# Designing a minibinder for a Vibrio RNA 2',3'-cyclic phosphodiesterase

Our target is RNA 2',3'-cyclic phosphodiesterase from Vibrio.

Target sequence: MRVFYALTFTPSSRQAITHLQQKLAAVAKRNQMVDCDNFHITLEFVGEISQDDLERYANVIEQLHVENRYVEVTSIGAFGRGKEKLIWLAASQETWLMELQQQLAKQLAKLGFEPETRGYIPHITLARHTQLDGHIEQLTMVPQQLQLDTVALMESRRDGKKLRYIPLKKLNL

Starting binder: MSDDDVEYAYRLIKLKEDDDRVYFKLVFSLKKGSSIKYAELFYAAPKDKVSEALEASIEYLKKFLQ

Backbone model:
């Protein structure tokens, strides 16, 4: 099973992210908007684990200390060389968030997981395969707060053509 | 200290301005070895913090693309 650790959002904050996607849709010819049920901030991507390892990875959730329930998002970005972009929402690199990710990576190392050597950059994916067109100034934003509701171990599962993120273990914030 | 063999370039484009803020597109590229990655960032800054916001945005994209 493919798993990752993530922060998730309250329904009101998912609605706020959806409003940003609506602004994006107004300036895009094509897009693949991320489903609102799938909005998250990744803390660590683990990848494929065995069913026998599931309990060990799930127990890490119980050991995490999440000091804050709010994250600031500051800007919309577009990644890619060609016409089709990945669109993301940049999150502030707040000390508590960066420390949470480091705490998680340390716990995973005890399980034999090899930590990522690149720096951690918190963000929320809004859309894939997006072709921007028209009045792109509408993508500018001022910083806003989003409220978190869980930290979770998520399974990445494909139900037919649809990608779904299923919480295997979570801690309510 | 600067990262090994990392070069970047940017172009800052003013999109609009109101009484309080200036609105930008930052066009950014980062080269590491033979790899080149591209990003754009759409943001607003208070008129008295334009330079600070630019510096922060450059540092963010340098990390994001590495």
């Amino acid at each position: 099973m493919r798993v990752f650790y993530a922060l998730t959002f309250t329904p009101s904050s998912r609605q706020a992210i959806t409003h940003l996607q609506q602004k994006l849709a107004a300036v895009a010819k094509r897009n693949q908007m991320v489903d609102c049920d799938n909005f998250h901030i990744t803390l660590e991507f683990v990848g494929e684990i065995s069913q026998d390892d599931l309990e060990r990875y799930a127990n890490v959730i119980e050991q995490l200390h999440v000091e804050n329930r709010y994250v600031e998002v500051t800007s919309i970005g577009a990644f890619g060389r060609g016409k089709e972009k990945l669109i993301w929402l940049a999150a502030s690199q707040e000390t508590w968030l960066m420390e949470l990710q480091q705490q998680l990576a340390k716990q995973l190392a005890k399980l034999g997981f090899e930590p990522e050597t690149r720096g951690y950059i918190p963000h929320i994916t809004l859309a894939r395969h997006t072709q921007l067109d028209g009045h792109i100034e509408q993508l500018t934003m001022v910083p806003q707060q989003l409220q978190l509701d869980t930290v979770a171990l998520m399974e990445s599962r494909r139900d037919g053509k649809k990608l779904r993120y299923i919480p295997l273990k979570k801690l309510n914030l | 200290m600067s990262d090994d063999d990392v070069e970047y370039a940017y172009r800052l484009i003013k999109l609009k301005e109101d009484d309080d803020r200036v609105y930008f597109k930052l066009v950014f590229s980062l080269k590491k070895g033979s790899s080149i990655k591209y990003a754009e960032l759409f943001y607003a800054a208070p008129k008295d913090k334009v330079s600070e916001a630019l510096e922060a945005s450059i540092e963010y994209l340098k990390k994001f693309l590495q």

Every structure and every change in binding here is computed, not measured.

## The helix and third strand around the target's W88

We begin with A39D and F64Y, and the predicted affinity comes out far behind the starting design's. On the binder's helix, F64 rests against the target's W88, I121 and H123, while A39, on the third strand, grazes A78 and W88. The variant has no reliable placement. Burying a charge beside tryptophan could be costly, but we cannot separate the edits.

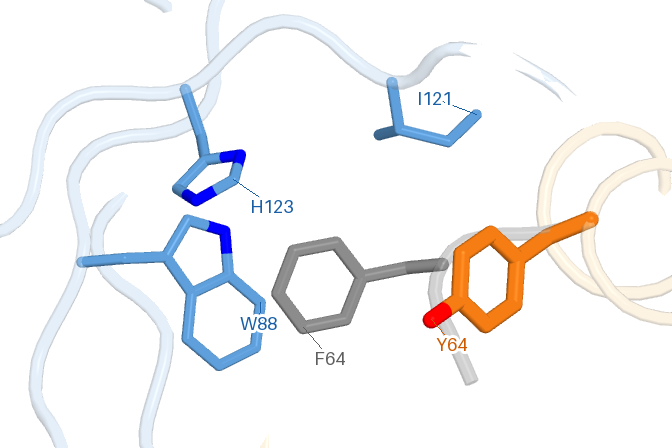
F64Y laid onto the earlier pose, with the old side chain gray, the new one orange, and target W88, I121 and H123 blue. These views use one predicted model apiece and draw its polar contacts as dashes; the description keeps to bonds found in a majority of the models.

Adding V6I, Y38E and Y43F should make binding weaker. The binder's Y38 pairs its backbone with the target's G80 and lies against R81; glutamate does neither. The binder shifts, I6 reaches the target's F79 as K37 leaves it, and position 43 loses its faint contacts.

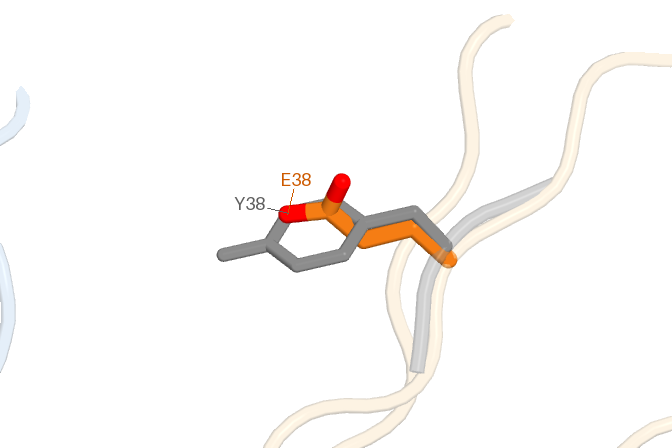
Y38E, with the old binder laid onto the new pose.

After L15Y and F64V, we expect a large loss in affinity. L15 ordinarily meets the target's E137, but now no convincing complex forms. Valine may be too short to replace the F64 ring against the target's W88, or tyrosine may crowd E137.

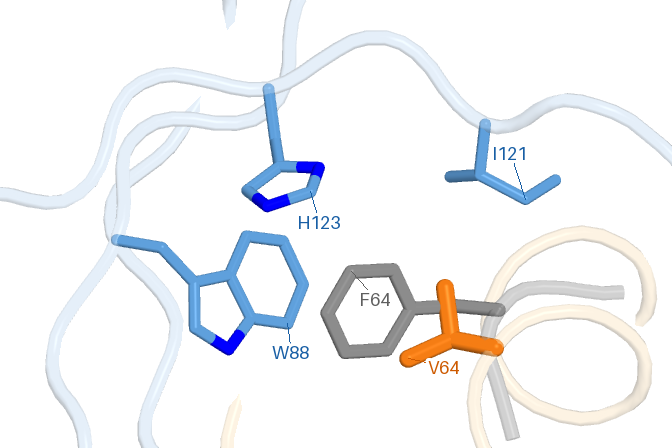
F64V beside target W88, I121 and H123.

## The target strand from T74 to F79 and its surroundings

With K25R, K37N and S57K, the modelled grip tightens. Positions 25 and 37 keep their target partners, I136 and F79. S57 has no steady contact, whereas the longer lysine hydrogen-bonds to the target's T74 and S75. That reach is a plausible explanation, though not an isolated one. All three edits carry forward.

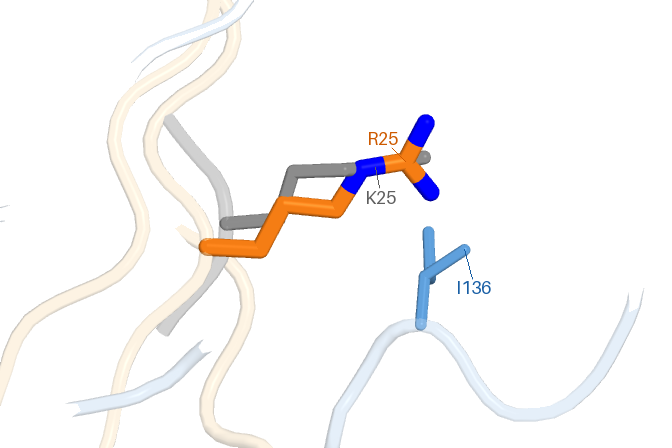
K25R beside target I136.

Next come E40T and Y43E, whose predicted affinity falls far behind the best design so far. The binder's E40 pairs backbones with the target's A78, and Y43 brushes T74, S75, T140 and M141. The variant has no dependable pose, so contacts cannot tell us which edit is responsible.

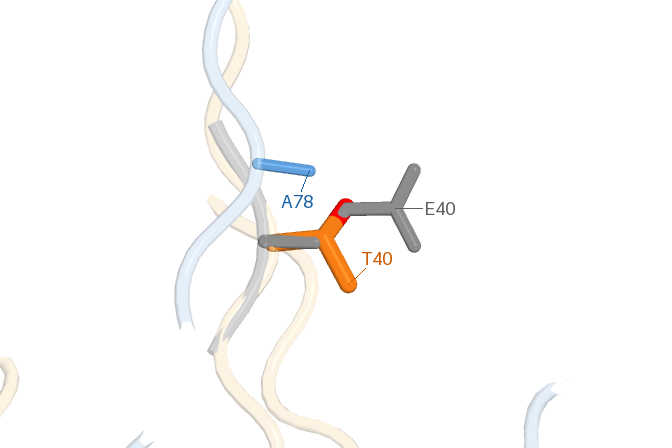
E40T laid onto the earlier pose, with target A78.

Introducing R25L and L61Y should weaken binding greatly. R25 lies against the target's I136 and L61 against W88, and after the edits the binder's placement is uncertain. Leucine may lack arginine's reach, or tyrosine may be too bulky beside the tryptophan.

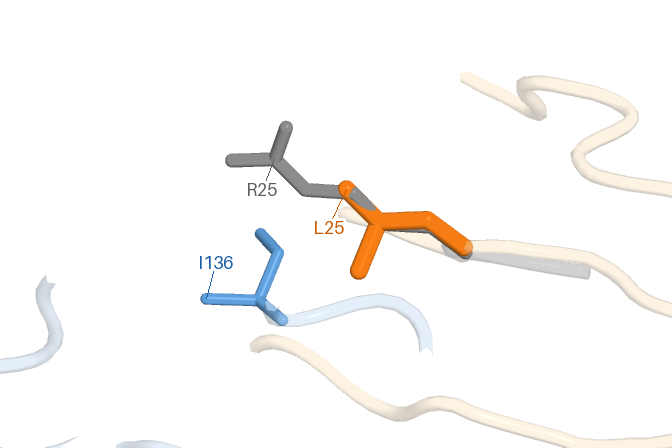
R25L laid onto the earlier pose, with target I136.

After A39T and Q66F, the prediction is a steep loss in affinity. Threonine presses on the target's W88, which alanine only skims, and position 66 loses its light touch on R118. The binder also gives up hydrogen bonds from Y60 to W88 and from K57 to S75. Perhaps a branched residue at 39 unsettles the neighboring helix contacts.

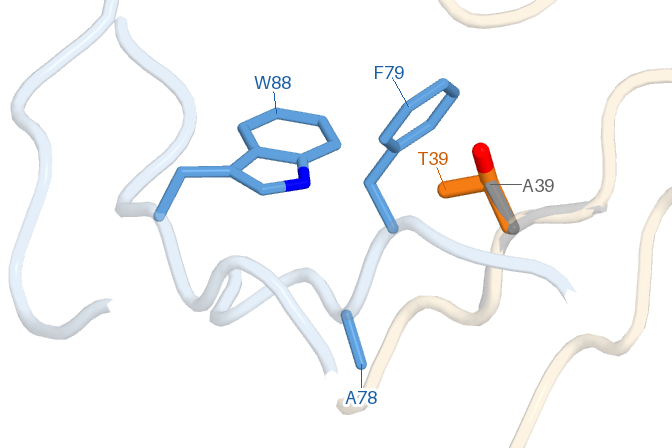
A39T beside target A78, F79 and W88.

With K16R, R21Q and L61Q, the computed grip loosens sharply. Position 16 still grazes the target's T140, and 21 still meets V142. But glutamine at 61 largely withdraws from the target's W88, and the binder's K57 loses its bond to S75. A polar amide is probably a poor substitute for leucine against that ring.

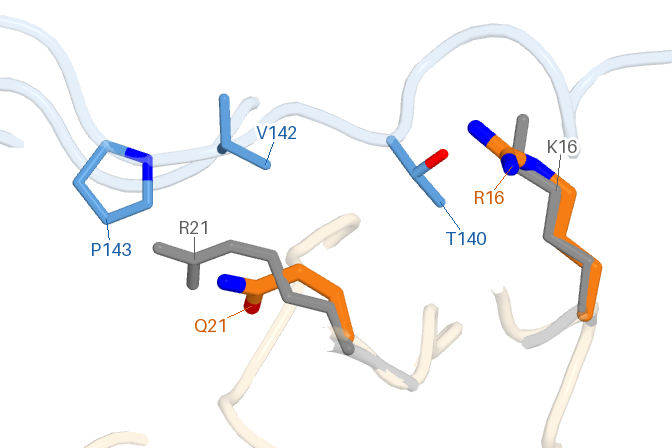
R21Q and K16R near target T140, V142 and P143.

For I36K with F64Y, predicted affinity comes out about even, and neither edit is kept. Position 36 remains at the fringe of the target's R81. Tyrosine at 64 loses the target's I121 but retains F79 and W88, suggesting that another aromatic ring can serve here, and casting suspicion on A39D in our first variant.

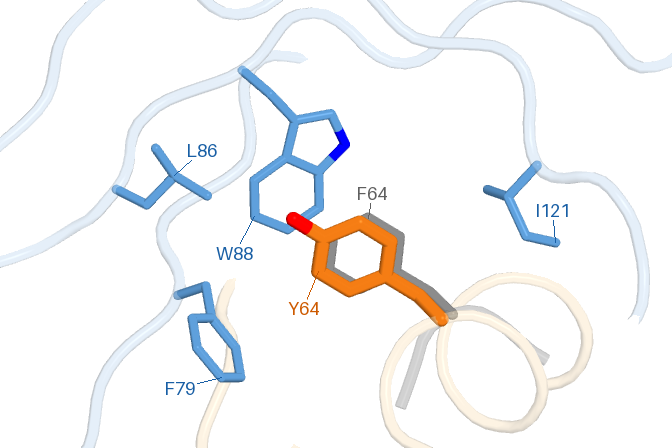
F64Y among target F79, L86, W88 and I121.

## The binder's sheet and the target's V142 loop

Adding R21Y alone should make binding tighter. Both arginine and tyrosine sit against the target's V142, so the partner is unchanged. We can infer that a flat, rigid ring covers this hydrophobic side chain better than a flexible, charged one does. R21Y joins the best design so far.

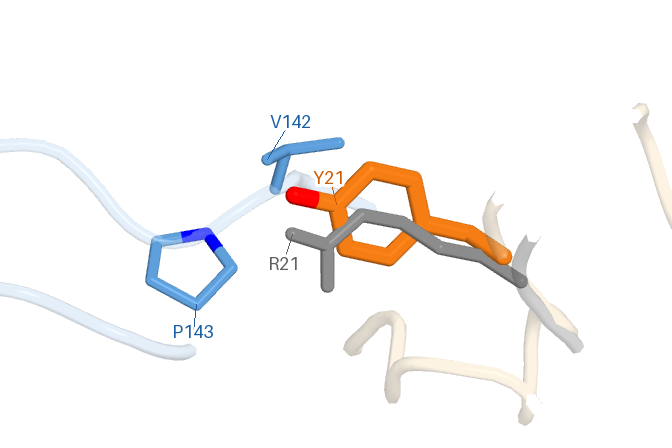
R21Y beside target V142 and P143.

After E40T by itself, we expect roughly equal affinity. The hydrogen bond to the target's A78 runs between backbones, and threonine preserves it. We keep E40, but Y43E now looks the likelier cause of the earlier loss when these two edits come together.

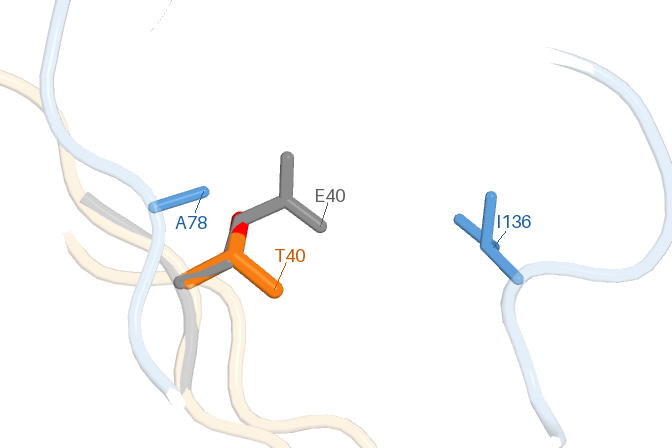
E40T with target A78 and I136.

With A44L, the modelled grip loosens greatly. A44 pairs its backbone with the target's M141 and nestles against V142; leucine manages only a glancing touch on M141. The binder's Y21, Y23 and F42 lose V142, T140 and L139 respectively, and a new salt bridge from R25 to the target's E137 does not compensate. The extra bulk seems to pry the sheet from the loop.

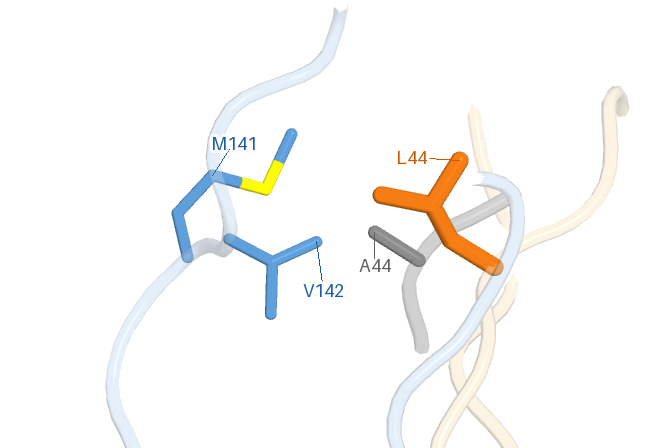
A44L beside target M141 and V142.

## The helix from position 57 to 64

With K57S and F64Y, predicted affinity trails far behind the best design so far. K57 hydrogen-bonds to the target's T74, F64 sits among F79, W88, I121 and H123, and the variant finds no trustworthy pose. Since Y64 is tolerated earlier, losing lysine is the natural suspect. Yet our starting design docks with S57, so the combination may matter.

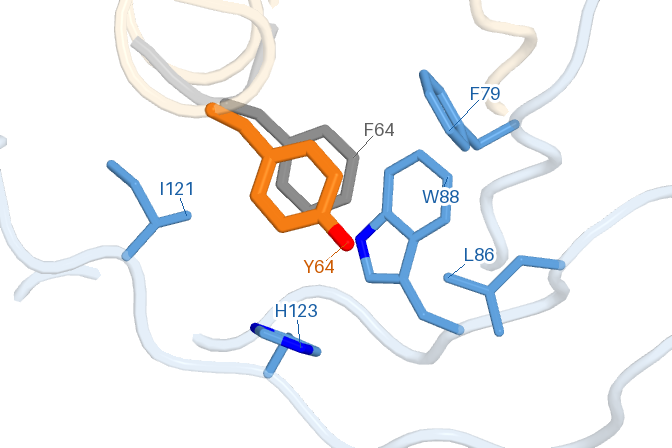
F64Y laid onto the earlier pose, among target F79, L86, W88, I121 and H123.

Bringing in F24Y and K57R should tighten binding. Either ring at 24 only brushes the target's T140. Where lysine bonds to the target's T74, arginine engages both the T74 backbone and S75, as suits its broad, hydrogen-donating tip. Along the helix, Y60 gains a bond to the target's P122 backbone, and K63 one to Q93. Both edits carry forward.

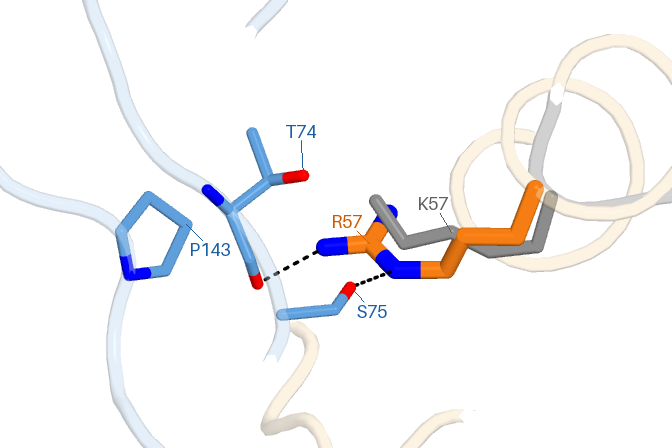
K57R near target T74, S75 and P143.

After Y21F, Y60H and K63L, the binder shows a predicted loss in affinity. F21 still covers the target's V142. The smaller histidine bonds to the target's W88 and keeps A90, but lets go of I121 and P122. Leucine retains I121 but cannot hydrogen-bond to Q93. These helix changes may explain the loss, although the binder's Y38 also leaves R81.

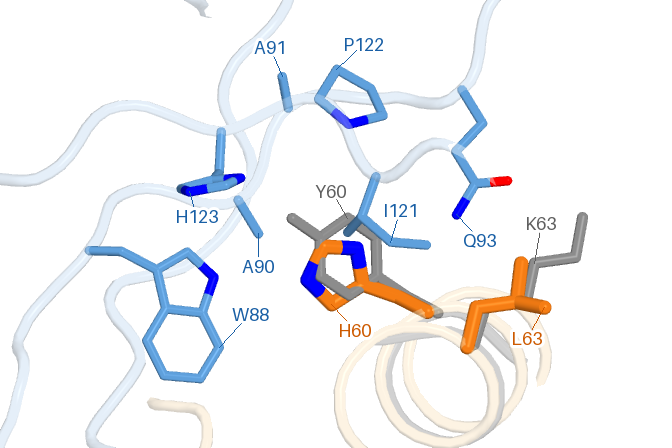
Y60H and K63L near target W88, A90, Q93, I121 and P122.

With F42M, Y43Q and Y60W, the computed grip becomes much looser. Methionine keeps F42's target partners and adds E137, while glutamine retreats from S75. Tryptophan reaches the target's Q93 and H123 but drops the P122 bond. The binder's R57 and K63 also lose their bonds to S75 and Q93. Broader contact apparently does not make up for disturbed hydrogen bonding.

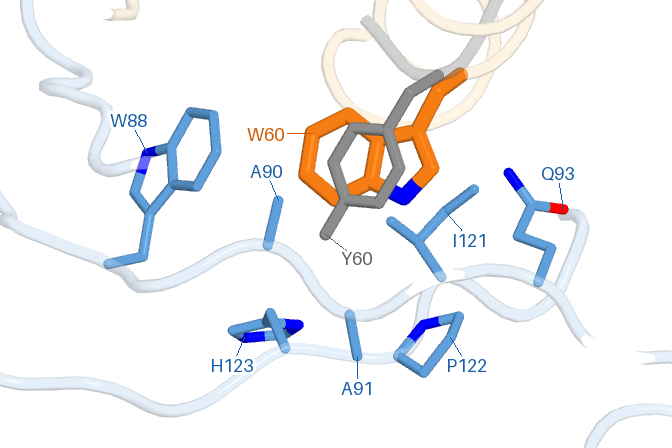
Y60W near target W88, A90, Q93, I121, P122 and H123.

## The edges at the target's E137 and R81

The predicted affinity of the L15V variant comes out about level. Valine keeps leucine's contact with the target's E137 and adds T140. Elsewhere, the binder's Y23 gains V142 while K63 loses its Q93 bond. These changes may offset each other, and L15 stays.

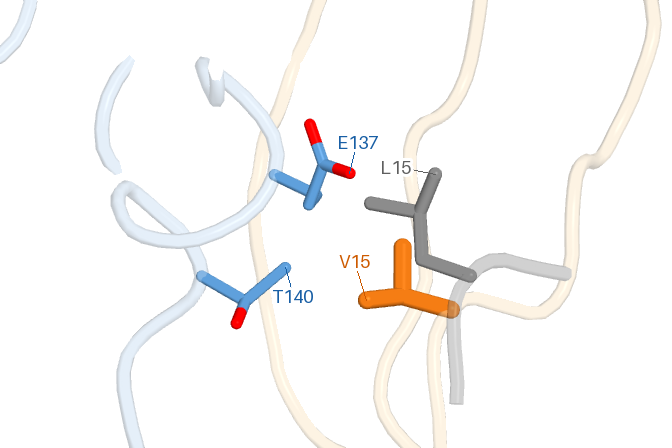
L15V beside target E137 and T140.

Adding I36V should make little difference to binding. The backbone of I36 hydrogen-bonds to the target's R81, which valine merely skims, so that bond seems to contribute little. We keep isoleucine.

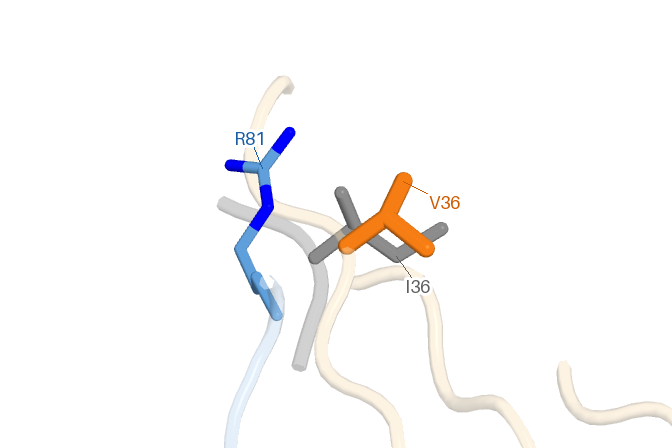
I36V beside target R81.

After Y24F and I36V together, we expect near parity in affinity with the best design so far, and neither is adopted. This time V36 keeps the backbone bond to the target's R81, and position 24 still grazes T140. The hydroxyl at 24 looks dispensable, which points to K57R as the source of the gain it shares with F24Y.

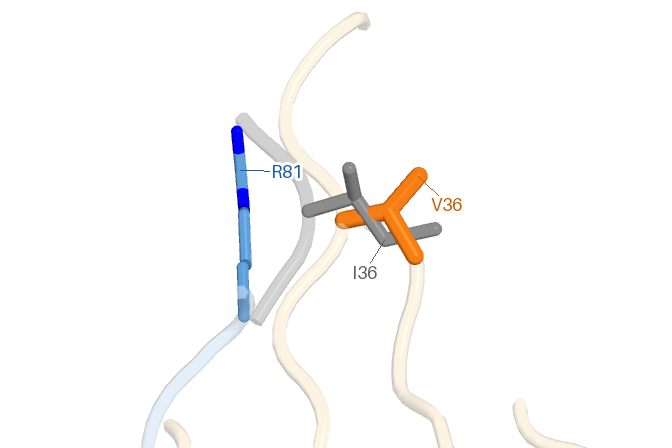
I36V in the paired variant, with target R81.

## The whole interface

The best design overall is the one reached with F24Y and K57R. Relative to the start it carries R21Y, F24Y, K25R, K37N and S57R, and it is predicted to bind far better, with a confidently modelled interface.

Final binder: MSDDDVEYAYRLIKLKEDDDYVYYRLVFSLKKGSSINYAELFYAAPKDKVSEALEARIEYLKKFLQ

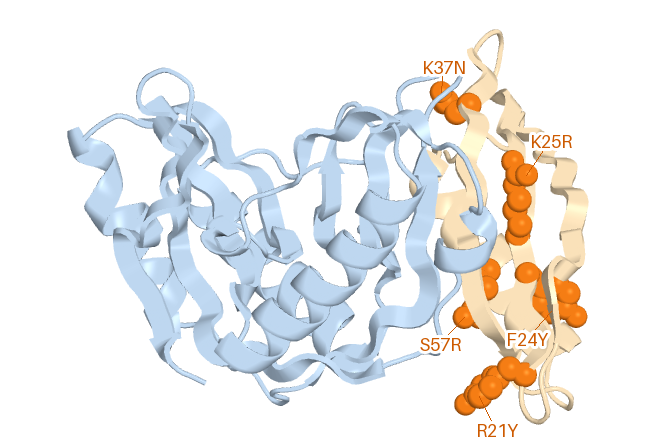
The final complex, with the target pale blue, the binder pale orange, and side chains that differ from the start as orange spheres.

So what does this target want? The predictions favor a binder strand whose backbone at 38, 40, 42 and 44 pairs with the target's G80, A78, I76 and M141. The favored designs keep aromatics at 38, 42 and 43 and small alanines at 39 and 44, with tyrosine at 21 covering the target's V142 and arginine at 25 against I136.

On the helix, they favor arginine at 57 to reach the target's T74 and S75, and lysine at 63 for Q93. Around the target's W88, they favor tyrosine at 60, leucine at 61 and an aromatic ring at 64. Binder positions 15, 24, 36 and 40 tolerate the substitutions L15V, Y24F, I36V and E40T.

The clearest thing to avoid is bulk at 44. With less certainty, because those edits come in groups, the predictions also disfavor acidic residues at 38, 39 and 43, branching at 39, a different ring at 60, a polar or larger residue at 61, and a small one at 64.